User: Which surface of the antimutator GTP pyrophosphohydrolase MutT from Lymphocystivirus does this minibinder cover?

Target: MICDCCKFFIKKDSNKQLSLDYKQQKAGYVLMDSDQKTLVVKSASNKWGFPKGSVEEGETIKDCADRELMEETGIDAHCLPEDHKIVKCNNVIYFIVKNVDFNDFLPFNLCKIDVLGIGIVSISCLKSCDGSLVTSNIKQFLKKFLSTLI

Starting binder: QPYNYRPARKGAIKMLGISEKELDKKLKKVMKNADLFMDFLEVALSGSLDDPELRKKWEKIEKIMQ

The predicted pose of the binder on its target:
Amino acid sequence: MICDCCKFFIKKDSNKQLSLDYKQQKAGYVLMDSDQKTLVVKSASNKWGFPKGSVEEGETIKDCADRELMEETGIDAHCLPEDHKIVKCNNVIYFIVKNVDFNDFLPFNLCKIDVLGIGIVSISCLKSCDGSLVTSNIKQFLKKFLSTLI
Amino acid sequence: QPYNYRPARKGAIKMLGISEKELDKKLKKVMKNADLFMDFLEVALSGSLDDPELRKKWEKIEKIMQ
């Protein structure tokens, strides 16, 4: 995903062993700006996907999404626009938030996040990129819910 | 199926006759179960309990909210 419209913020690699993907309930965010760009993170699988993670004991779905957004990007969900759309894609509930100004969260504090990198990428580049660069979850999301983002 | 969250909350407030703070308190248990949460969104946005399937979903949700 290399184009003038995409921005990537990469931290030095830390090797993590890939864990088995259980069908535990997950939650996360799909953030969109007004310019058809979305925020993605590079997971331990070395693939780009939406910020998300497994729901922990005692937390709500929303608590999980908010916690994972903070852990993976440093973004405080309370600073986001209030208008959400909610979808379930396989075992992931996504909170879709439009009209986000990503400049409000720059610079990302890369030494404190739990991912290998952050990307602000156009939807068109994400759709057309080499499928090996992205998670299966994001591919399935775009297949089902692209119209929700536009 | 995407659900608009703010209208769902307003629909639930109207259906239950409660404040927004009371709704947040009651939703904590529902929001721990993904299927219940998605059912809540569907029913609250429907604006009606005339559909027997939506009524069944809502009755289960009300039990959890107690």
């Amino acid at each position: 995903m290399i184009c003038d419209c995409c921005k990537f913020f990469i931290k030095k690699d830390s090797n993590k062993q890939l864990s088995l993907d259980y069908k535990q309930q997950k939650a996360g965010y799909v953030l969109m700006d007004s310019d058809q760009k979305t925020l993605v993170v590079k997971s331990a699988s070395n693939k780009w996907g939406f910020p998300k993670g497994s729901v922990e004991e005692g937390e709500t779905i929303k608590d999980c999404a908010d916690r994972e957004l903070m852990e993976e990007t440093g973004i405080d969900a309370h600073c986001l626009p209030e208008d959400h759309k909610i979808v379930k894609c396989n075992n992931v509930i996504y909170f879709i938030v439009k009209n986000v100004d990503f400049n409000d969260f720059l610079p990302f504090n890369l030494c404190k996040i739990d991912v290998l990198g952050i990307g602000i990428v156009s939807i068109s580049c994400l759709k057309s990129c080499d499928g090996s660069l992205v998670t299966s979850n994001i591919k399935q999301f775009l297949k089902k819910f692209l119209s929700t983002l536009i | 199926q995407p659900y608009n969250y703010r209208p769902a909350r307003k629909g639930a407030i109207k259906m239950l006759g409660i404040s927004e703070k009371e709704l947040d308190k009651k939703l904590k248990k529902v929001m721990k179960n993904a299927d219940l949460f998605m059912d809540f969104l569907e029913v609250a946005l429907s604006g009606s309990l005339d559909d027997p399937e939506l009524r069944k979903k809502w009755e289960k949700i009300e039990k959890i909210m107690q």

Model: It covers target strands bearing Ile86, Ile93 and Phe95, with nearby loops and the helix beginning at Ile61. All structures and outcomes here are computed, not measured. Each design mutates the template, the best binder so far.

User: Binder Asn4 rests on target Lys85, and Phe37 on target Ile86 and Phe95. Any binding penalty from asparagine 4 to tryptophan with phenylalanine 37 to glutamine?

Model: Yes, a large predicted penalty, and no reliable pose emerges. Polar glutamine probably suits that greasy patch poorly, though the bulky tryptophan could share the blame.

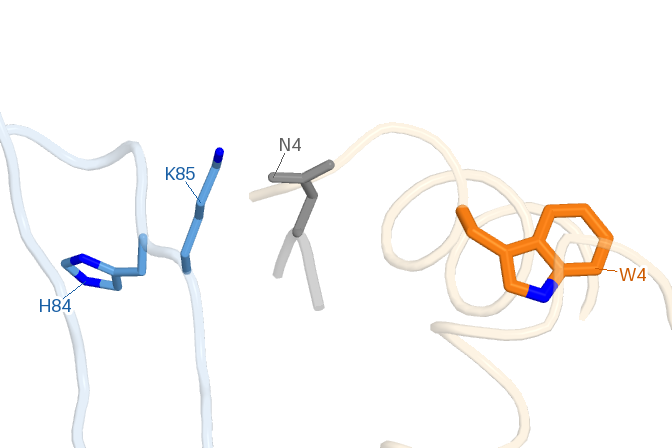
Asparagine 4 to tryptophan near target His84 and Lys85, with the old side chain gray, the new orange and target residues blue. Only one of the repeated predictions is pictured each time, with dashes for its possible hydrogen bonds; a bond that most other predictions lack is treated as absent in the text.

User: Binder Tyr5 lies against target His84 and Ile86, with a backbone hydrogen bond to His84. How does binding shift with tyrosine 5 to phenylalanine plus asparagine 4 to histidine, beside target Lys85?

Model: Downward, in the prediction. Both positions keep their contacts, while binder Met38 loses target Val87. So small a difference leaves the cause unclear.

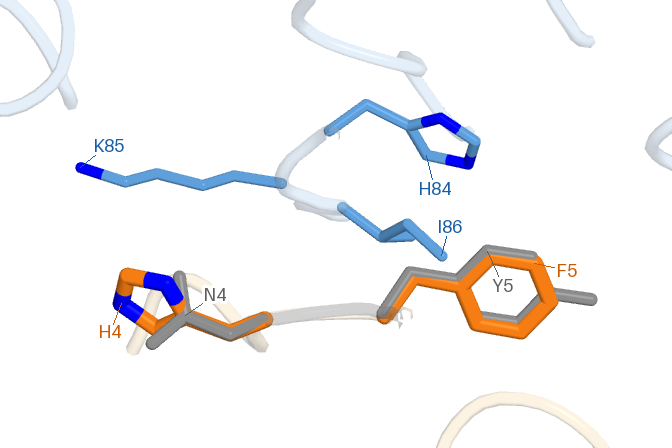
Tyrosine 5 to phenylalanine and asparagine 4 to histidine, with target His84, Lys85 and Ile86.

User: Binder Met31 touches target Thr60 and Lys62, and bonds backbone to backbone with Ile61. Should I worry about methionine 31 to valine with phenylalanine 37 to isoleucine, over the greasy patch?

Model: Yes, binding is predicted to worsen sharply, with no trustworthy placement. These shorter, branched side chains may not fill the same space, but their effects can't be separated.

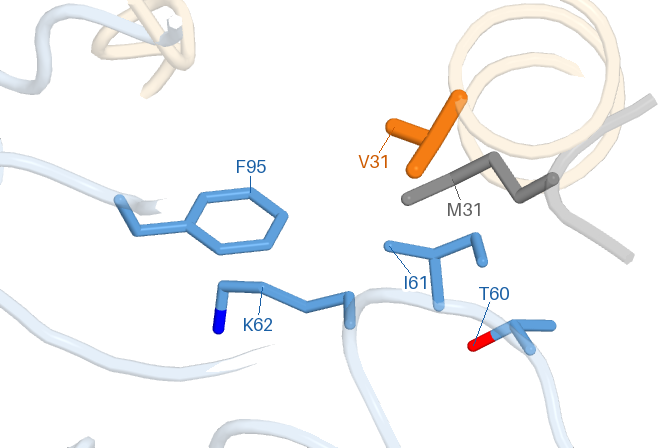
Methionine 31 to valine, with target Thr60, Ile61 and Lys62.

User: Binder Tyr3 forms a backbone hydrogen bond with target Ile86, and Lys32 leans on target Thr60. Say we make tyrosine 3 to leucine and lysine 32 to asparagine. Gain, loss or no real change?

Model: A heavy predicted loss, leaving the pose uncertain. Leucine could make the same backbone bond, so the contacts offer little explanation.

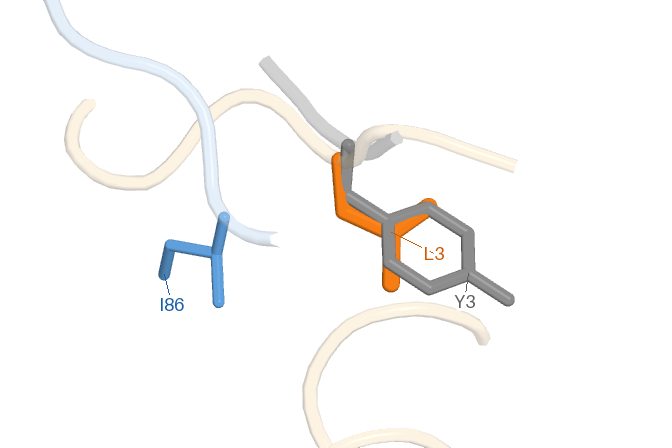
Tyrosine 3 to leucine beside target Ile86.

User: Binder Pro2 touches target Thr148, and Met38 covers target Val87, Lys88 and Ile93. Any penalty from proline 2 to leucine with methionine 38 to glutamate?

Model: Yes, a steep one is predicted, without a dependable pose. Burying glutamate's charge against valine and isoleucine is plausibly costly, though the leucine may contribute.

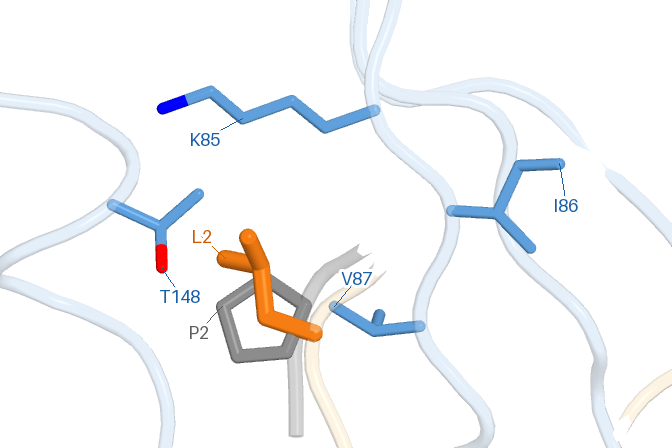
Proline 2 to leucine near target Val87 and Thr148.

User: How does binding shift with methionine 31 to phenylalanine alone, where the binder meets target Thr60, Ile61 and Lys62?

Model: It shifts upward in the model, making this the template. Phe31 keeps target Thr60 and the backbone bond to Ile61 but leaves Lys62. Binder Tyr5 picks up that lysine, and Phe37 adds target Ile61 and Ile93, though some contacts elsewhere lapse. The ring may help by reseating its neighbors.

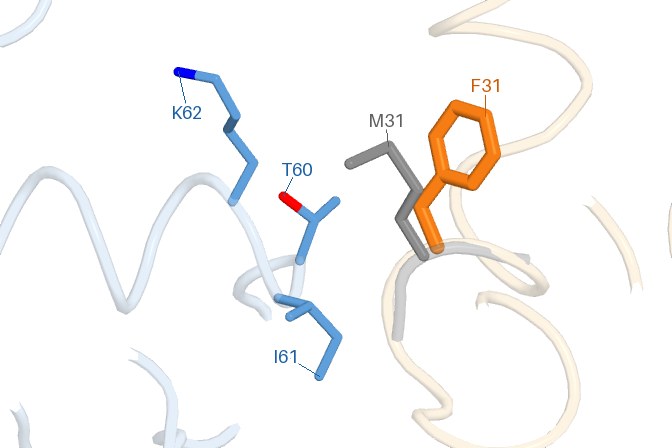
Methionine 31 to phenylalanine, with target Thr60, Ile61 and Lys62.

User: That ring now sits on target Thr60. Should phenylalanine 31 to arginine worry me?

Model: Yes, predicted binding falls drastically, and no convincing pose remains. A long, positively charged side chain may fit badly so near target Ile61 and Lys62.

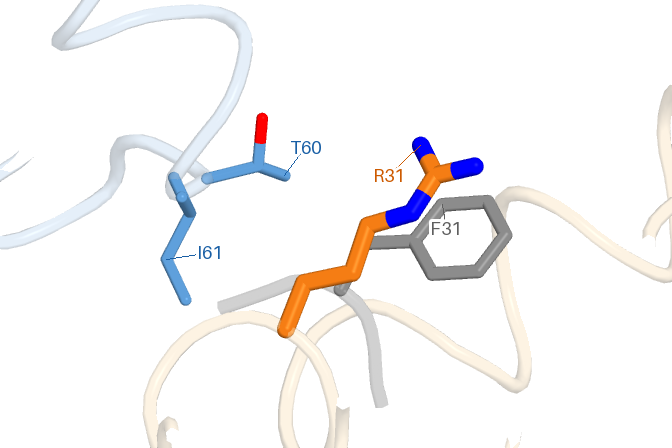
Phenylalanine 31 to arginine beside target Thr60 and Ile61.

User: In the template, binder Pro2 touches target Val87 and Thr148. Say we combine proline 2 to isoleucine with phenylalanine 31 to glutamate, at target Thr60. Gain or loss?

Model: A large computed loss. Ile2 adds target Lys85 and Phe145, and Glu31 keeps the ring's contacts, but binder Tyr5 loses target Lys62 and Phe37 loses target Ile93. Charge at 31 may be the trouble, though it isn't isolated.

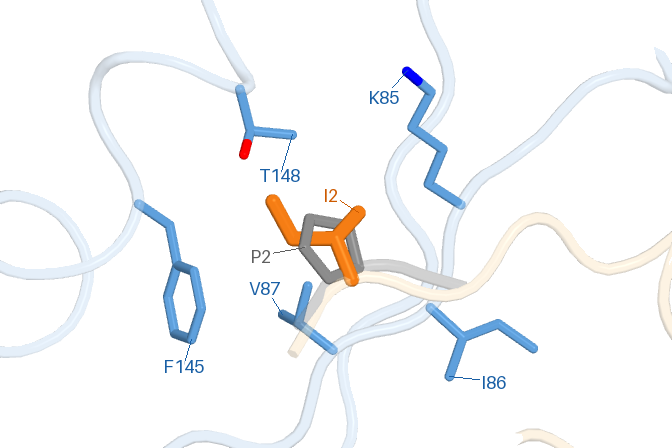
Proline 2 to isoleucine, with target Lys85, Val87, Phe145 and Thr148.

User: Binder Phe37 nestles among target Ile61, Ile86, Ile93 and Phe95. Any penalty from phenylalanine 37 to tyrosine, again with proline 2 to isoleucine?

Model: Yes, the predicted penalty is severe. Ile2 gains target Lys85, but Tyr37 loses target Ile86 and Phe95, and binder Phe31 loses its hold on target Thr60 and Ile61. The hydroxyl probably fits this nonpolar pocket poorly.

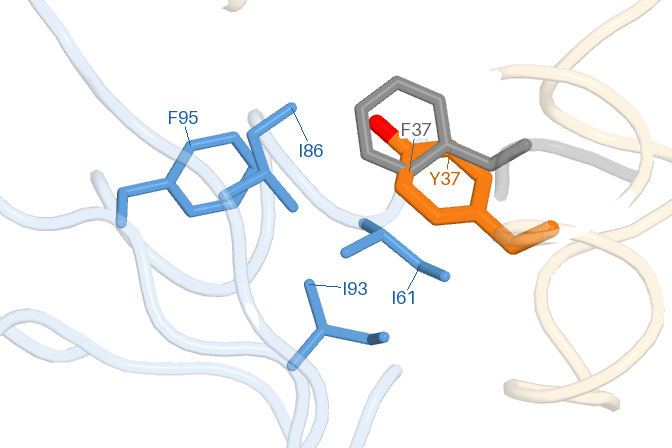
Phenylalanine 37 to tyrosine among target Ile61, Ile86, Ile93 and Phe95.

User: And how does binding shift if proline 2 to isoleucine accompanies phenylalanine 31 to asparagine, replacing the ring on target Thr60?

Model: Upward, by prediction, and both mutations enter the template. Ile2 touches target Lys85, Val87 and Thr148. Asn31 trades target Thr60 and Ile61 for Val55 and a hydrogen bond to the Glu59 backbone. Binder Asn4 now hydrogen-bonds to target Lys85, and Tyr5 reaches target Phe95. A short, neutral amide seems to suit the loop's exposed backbone, but neither mutation earns sole credit.

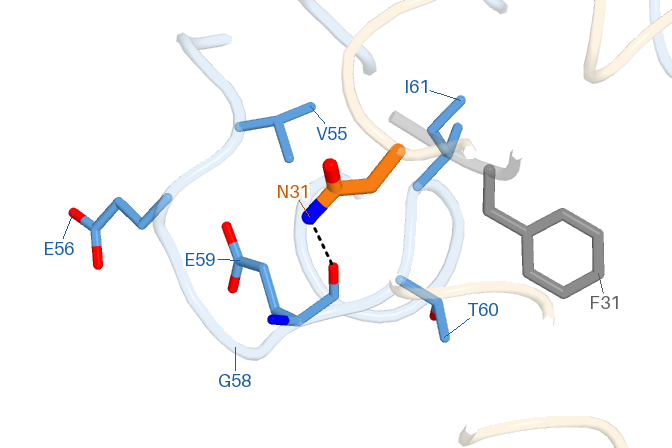
Phenylalanine 31 to asparagine, with target Val55, Glu59, Thr60 and Ile61.

User: Binder Tyr5 now touches target Lys62, His84, Ile86 and Phe95, while Asn31 holds target Val55 and Glu59. Should I fear tyrosine 5 to methionine with asparagine 31 to glutamine?

Model: Yes, binding is expected to suffer badly. Met5 loses target Lys62 and Phe95, and Gln31 moves over to target Thr60, Ile61 and Lys62. Losing the ring's breadth or lengthening the amide could each matter.

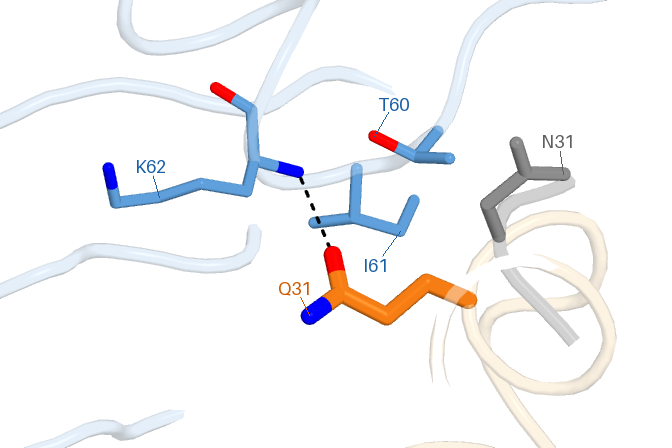
Asparagine 31 to glutamine, with target Thr60, Ile61 and Lys62.

User: Binder Ile2 spans target Lys85, Val87 and Thr148, while Asp24 only grazes target Thr60. Say we try isoleucine 2 to proline with aspartate 24 to serine. Gain or loss?

Model: A big modelled loss. Pro2 keeps only target Thr148, and Ser24 stays marginal. That suggests isoleucine's reach matters, although the serine could also play a part.

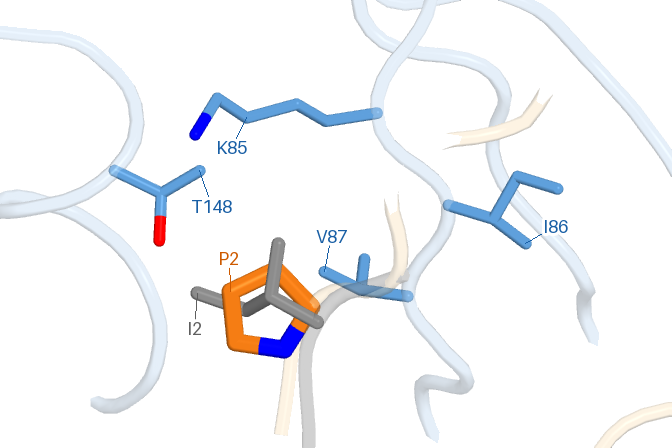
Isoleucine 2 to proline, with target Lys85, Val87 and Thr148.

User: Binder Arg6 rests against target Glu82, and Leu36 has no lasting target contact. Any penalty from arginine 6 to lysine with leucine 36 to aspartate?

Model: None; a bonus is predicted, and this becomes the template. Lys6 forms a salt bridge with target Glu82, while Asp36 stays clear of the target. The charge pair is the visible explanation, but an indirect benefit from aspartate remains possible.

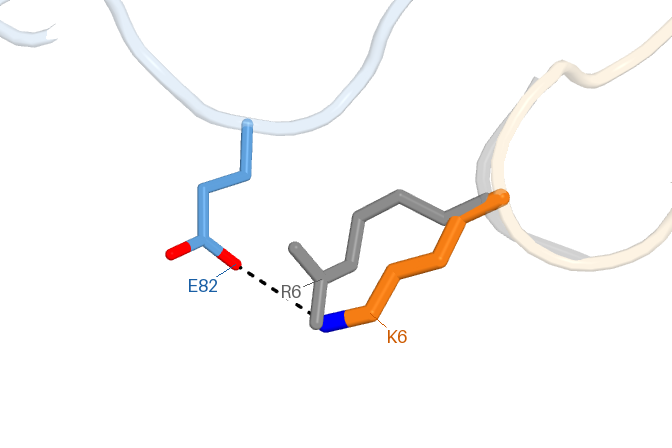
Arginine 6 to lysine beside target Glu82.

User: Binder Lys32 now pairs with target Glu57, and Asn31 still meets target Val55 and Glu59. How does binding shift with asparagine 31 to tyrosine and lysine 32 to arginine?

Model: Far downward in the prediction, with no settled pose. Arginine keeps the charge, so losing asparagine's hydrogen bond is a likelier cause. Bulk alone is doubtful, since phenylalanine fitted there earlier.

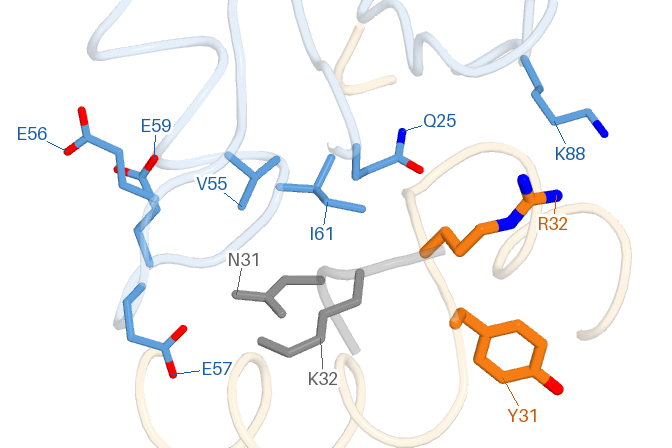
Asparagine 31 to tyrosine and lysine 32 to arginine, near target Val55, Glu57 and Glu59.

User: Binder Leu27 touches target Thr60, and Lys28 lies along target Gly58, Glu59 and Thr60. Should leucine 27 to proline with lysine 28 to glutamate concern me?

Model: Yes, predicted binding is much worse, and the placement is unreliable. Proline may disrupt the binder's second helix, and glutamate would face an already acidic loop.

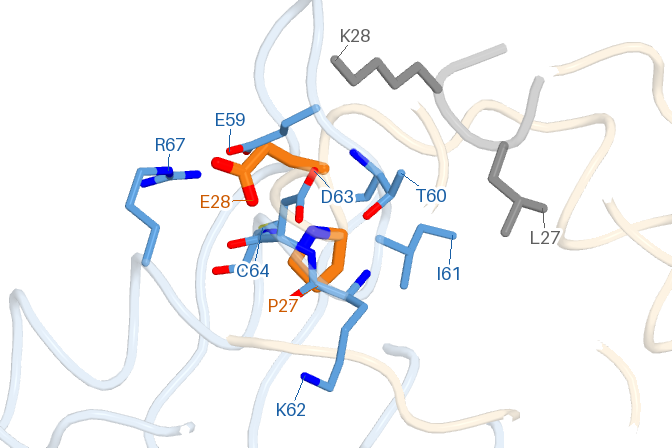
Leucine 27 to proline and lysine 28 to glutamate, near target Glu59, Thr60 and Asp63.

User: Binder Tyr5 lies on target Lys62, Ile86 and Phe95, and Asp24 skims target Thr60. Say we pair tyrosine 5 to phenylalanine with aspartate 24 to glutamate. Gain or loss?

Model: A substantial predicted loss. Phe5 keeps those contacts, but the longer Glu24 approaches target Asp63. Repulsion is plausible, as is a cost from the missing hydroxyl.

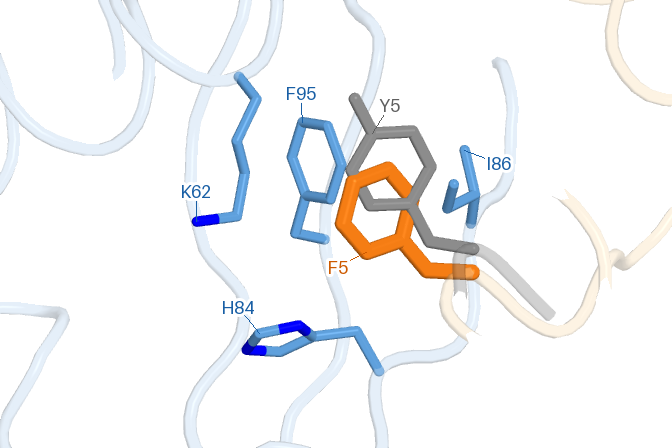
Tyrosine 5 to phenylalanine, with target Lys62, His84, Ile86 and Phe95.

User: Binder Gln1 just brushes target Ile86 and Val87, and Asn31 bonds to target Glu59. Any penalty from glutamine 1 to valine with asparagine 31 to aspartate?

Model: Yes, a major computed penalty, with no credible pose. Aspartate probably matters more: it cannot donate asparagine's hydrogen bond, and it brings negative charge to the acidic loop.

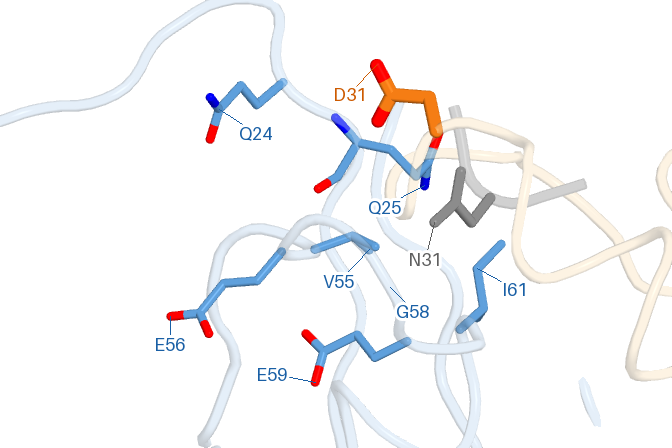
Asparagine 31 to aspartate near target Val55, Glu56 and Glu59.

User: Binder Val30 hardly reaches target Ile61. How does binding shift with valine 30 to alanine plus tyrosine 5 to phenylalanine, over target Lys62, Ile86 and Phe95?

Model: Steeply downward, as modelled, and the pose is unresolved. Alanine might loosen the binder's own packing. Phe5 also recurs in weaker designs, though never alone.

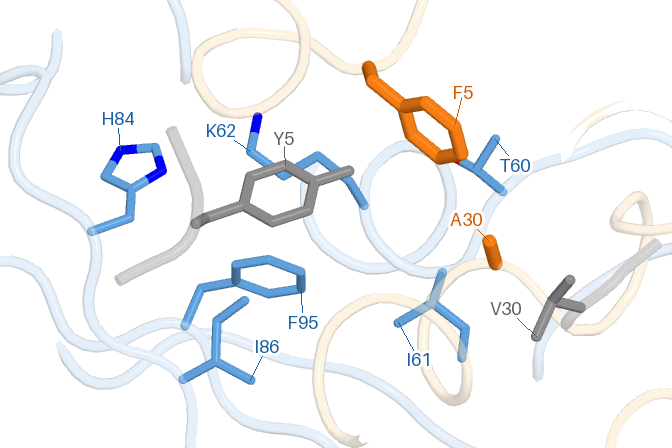
Tyrosine 5 to phenylalanine and valine 30 to alanine, near target Ile61, Ile86 and Phe95.

User: Should I worry about phenylalanine 37 to tryptophan by itself, among target Ile61, Ile86, Ile93 and Phe95?

Model: Yes, binding is predicted to deteriorate greatly, with no firm pose. Tryptophan is probably too large, so this pocket seems to select for shape as well as greasiness.

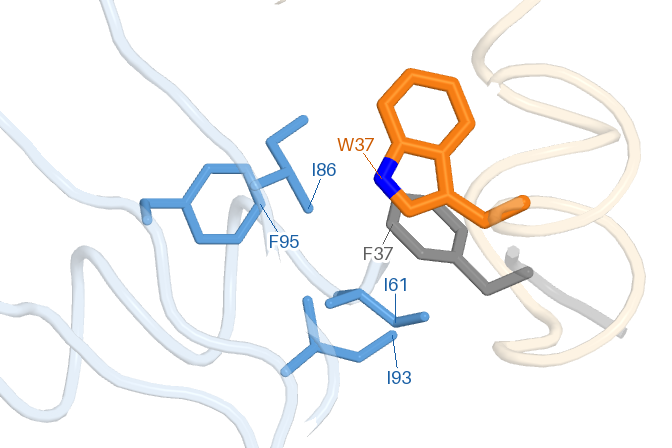
Phenylalanine 37 to tryptophan among target Ile61, Ile86, Ile93 and Phe95.

User: Which design comes out best, and what does this target want?

Model: The best carries proline 2 to isoleucine, arginine 6 to lysine, methionine 31 to asparagine and leucine 36 to aspartate. It has a confidently modelled interface and far better predicted binding than the start.

Final binder: QIYNYKPARKGAIKMLGISEKELDKKLKKVNKNADDFMDFLEVALSGSLDDPELRKKWEKIEKIMQ

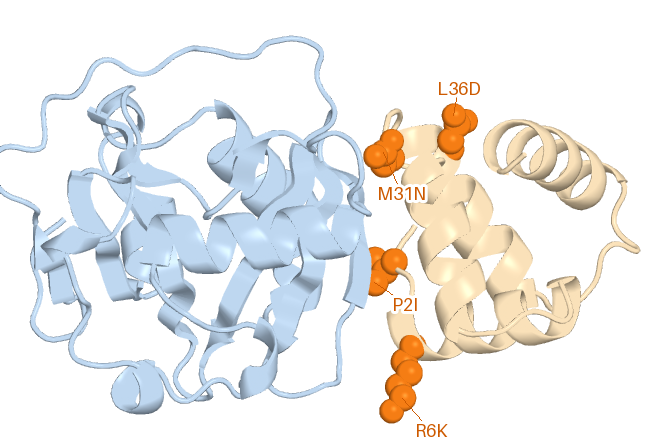
The final complex, target pale blue and binder pale orange, with side chains that differ from the start as orange spheres.

The predictions favor a hydrophobic center: binder Phe37 among target Ile61, Ile86, Ile93 and Phe95, flanked by Tyr5, Met38 and Leu41. Binder Ile2 covers target Val87, while the backbones of binder Tyr3 and Tyr5 bond to target Ile86 and His84.

Around that center they favor complementary polar groups: binder Asn31 against the target Glu59 backbone, binder Lys6 and Lys32 with target Glu82 and Glu57, and binder Asp35 with target Lys88.

They disfavor replacing binder Phe37 or putting a charge at 31. Less certainly, since these mutations come only in pairs, they discourage replacing Tyr5, proline at 27, and glutamate at 24, 28 or 38.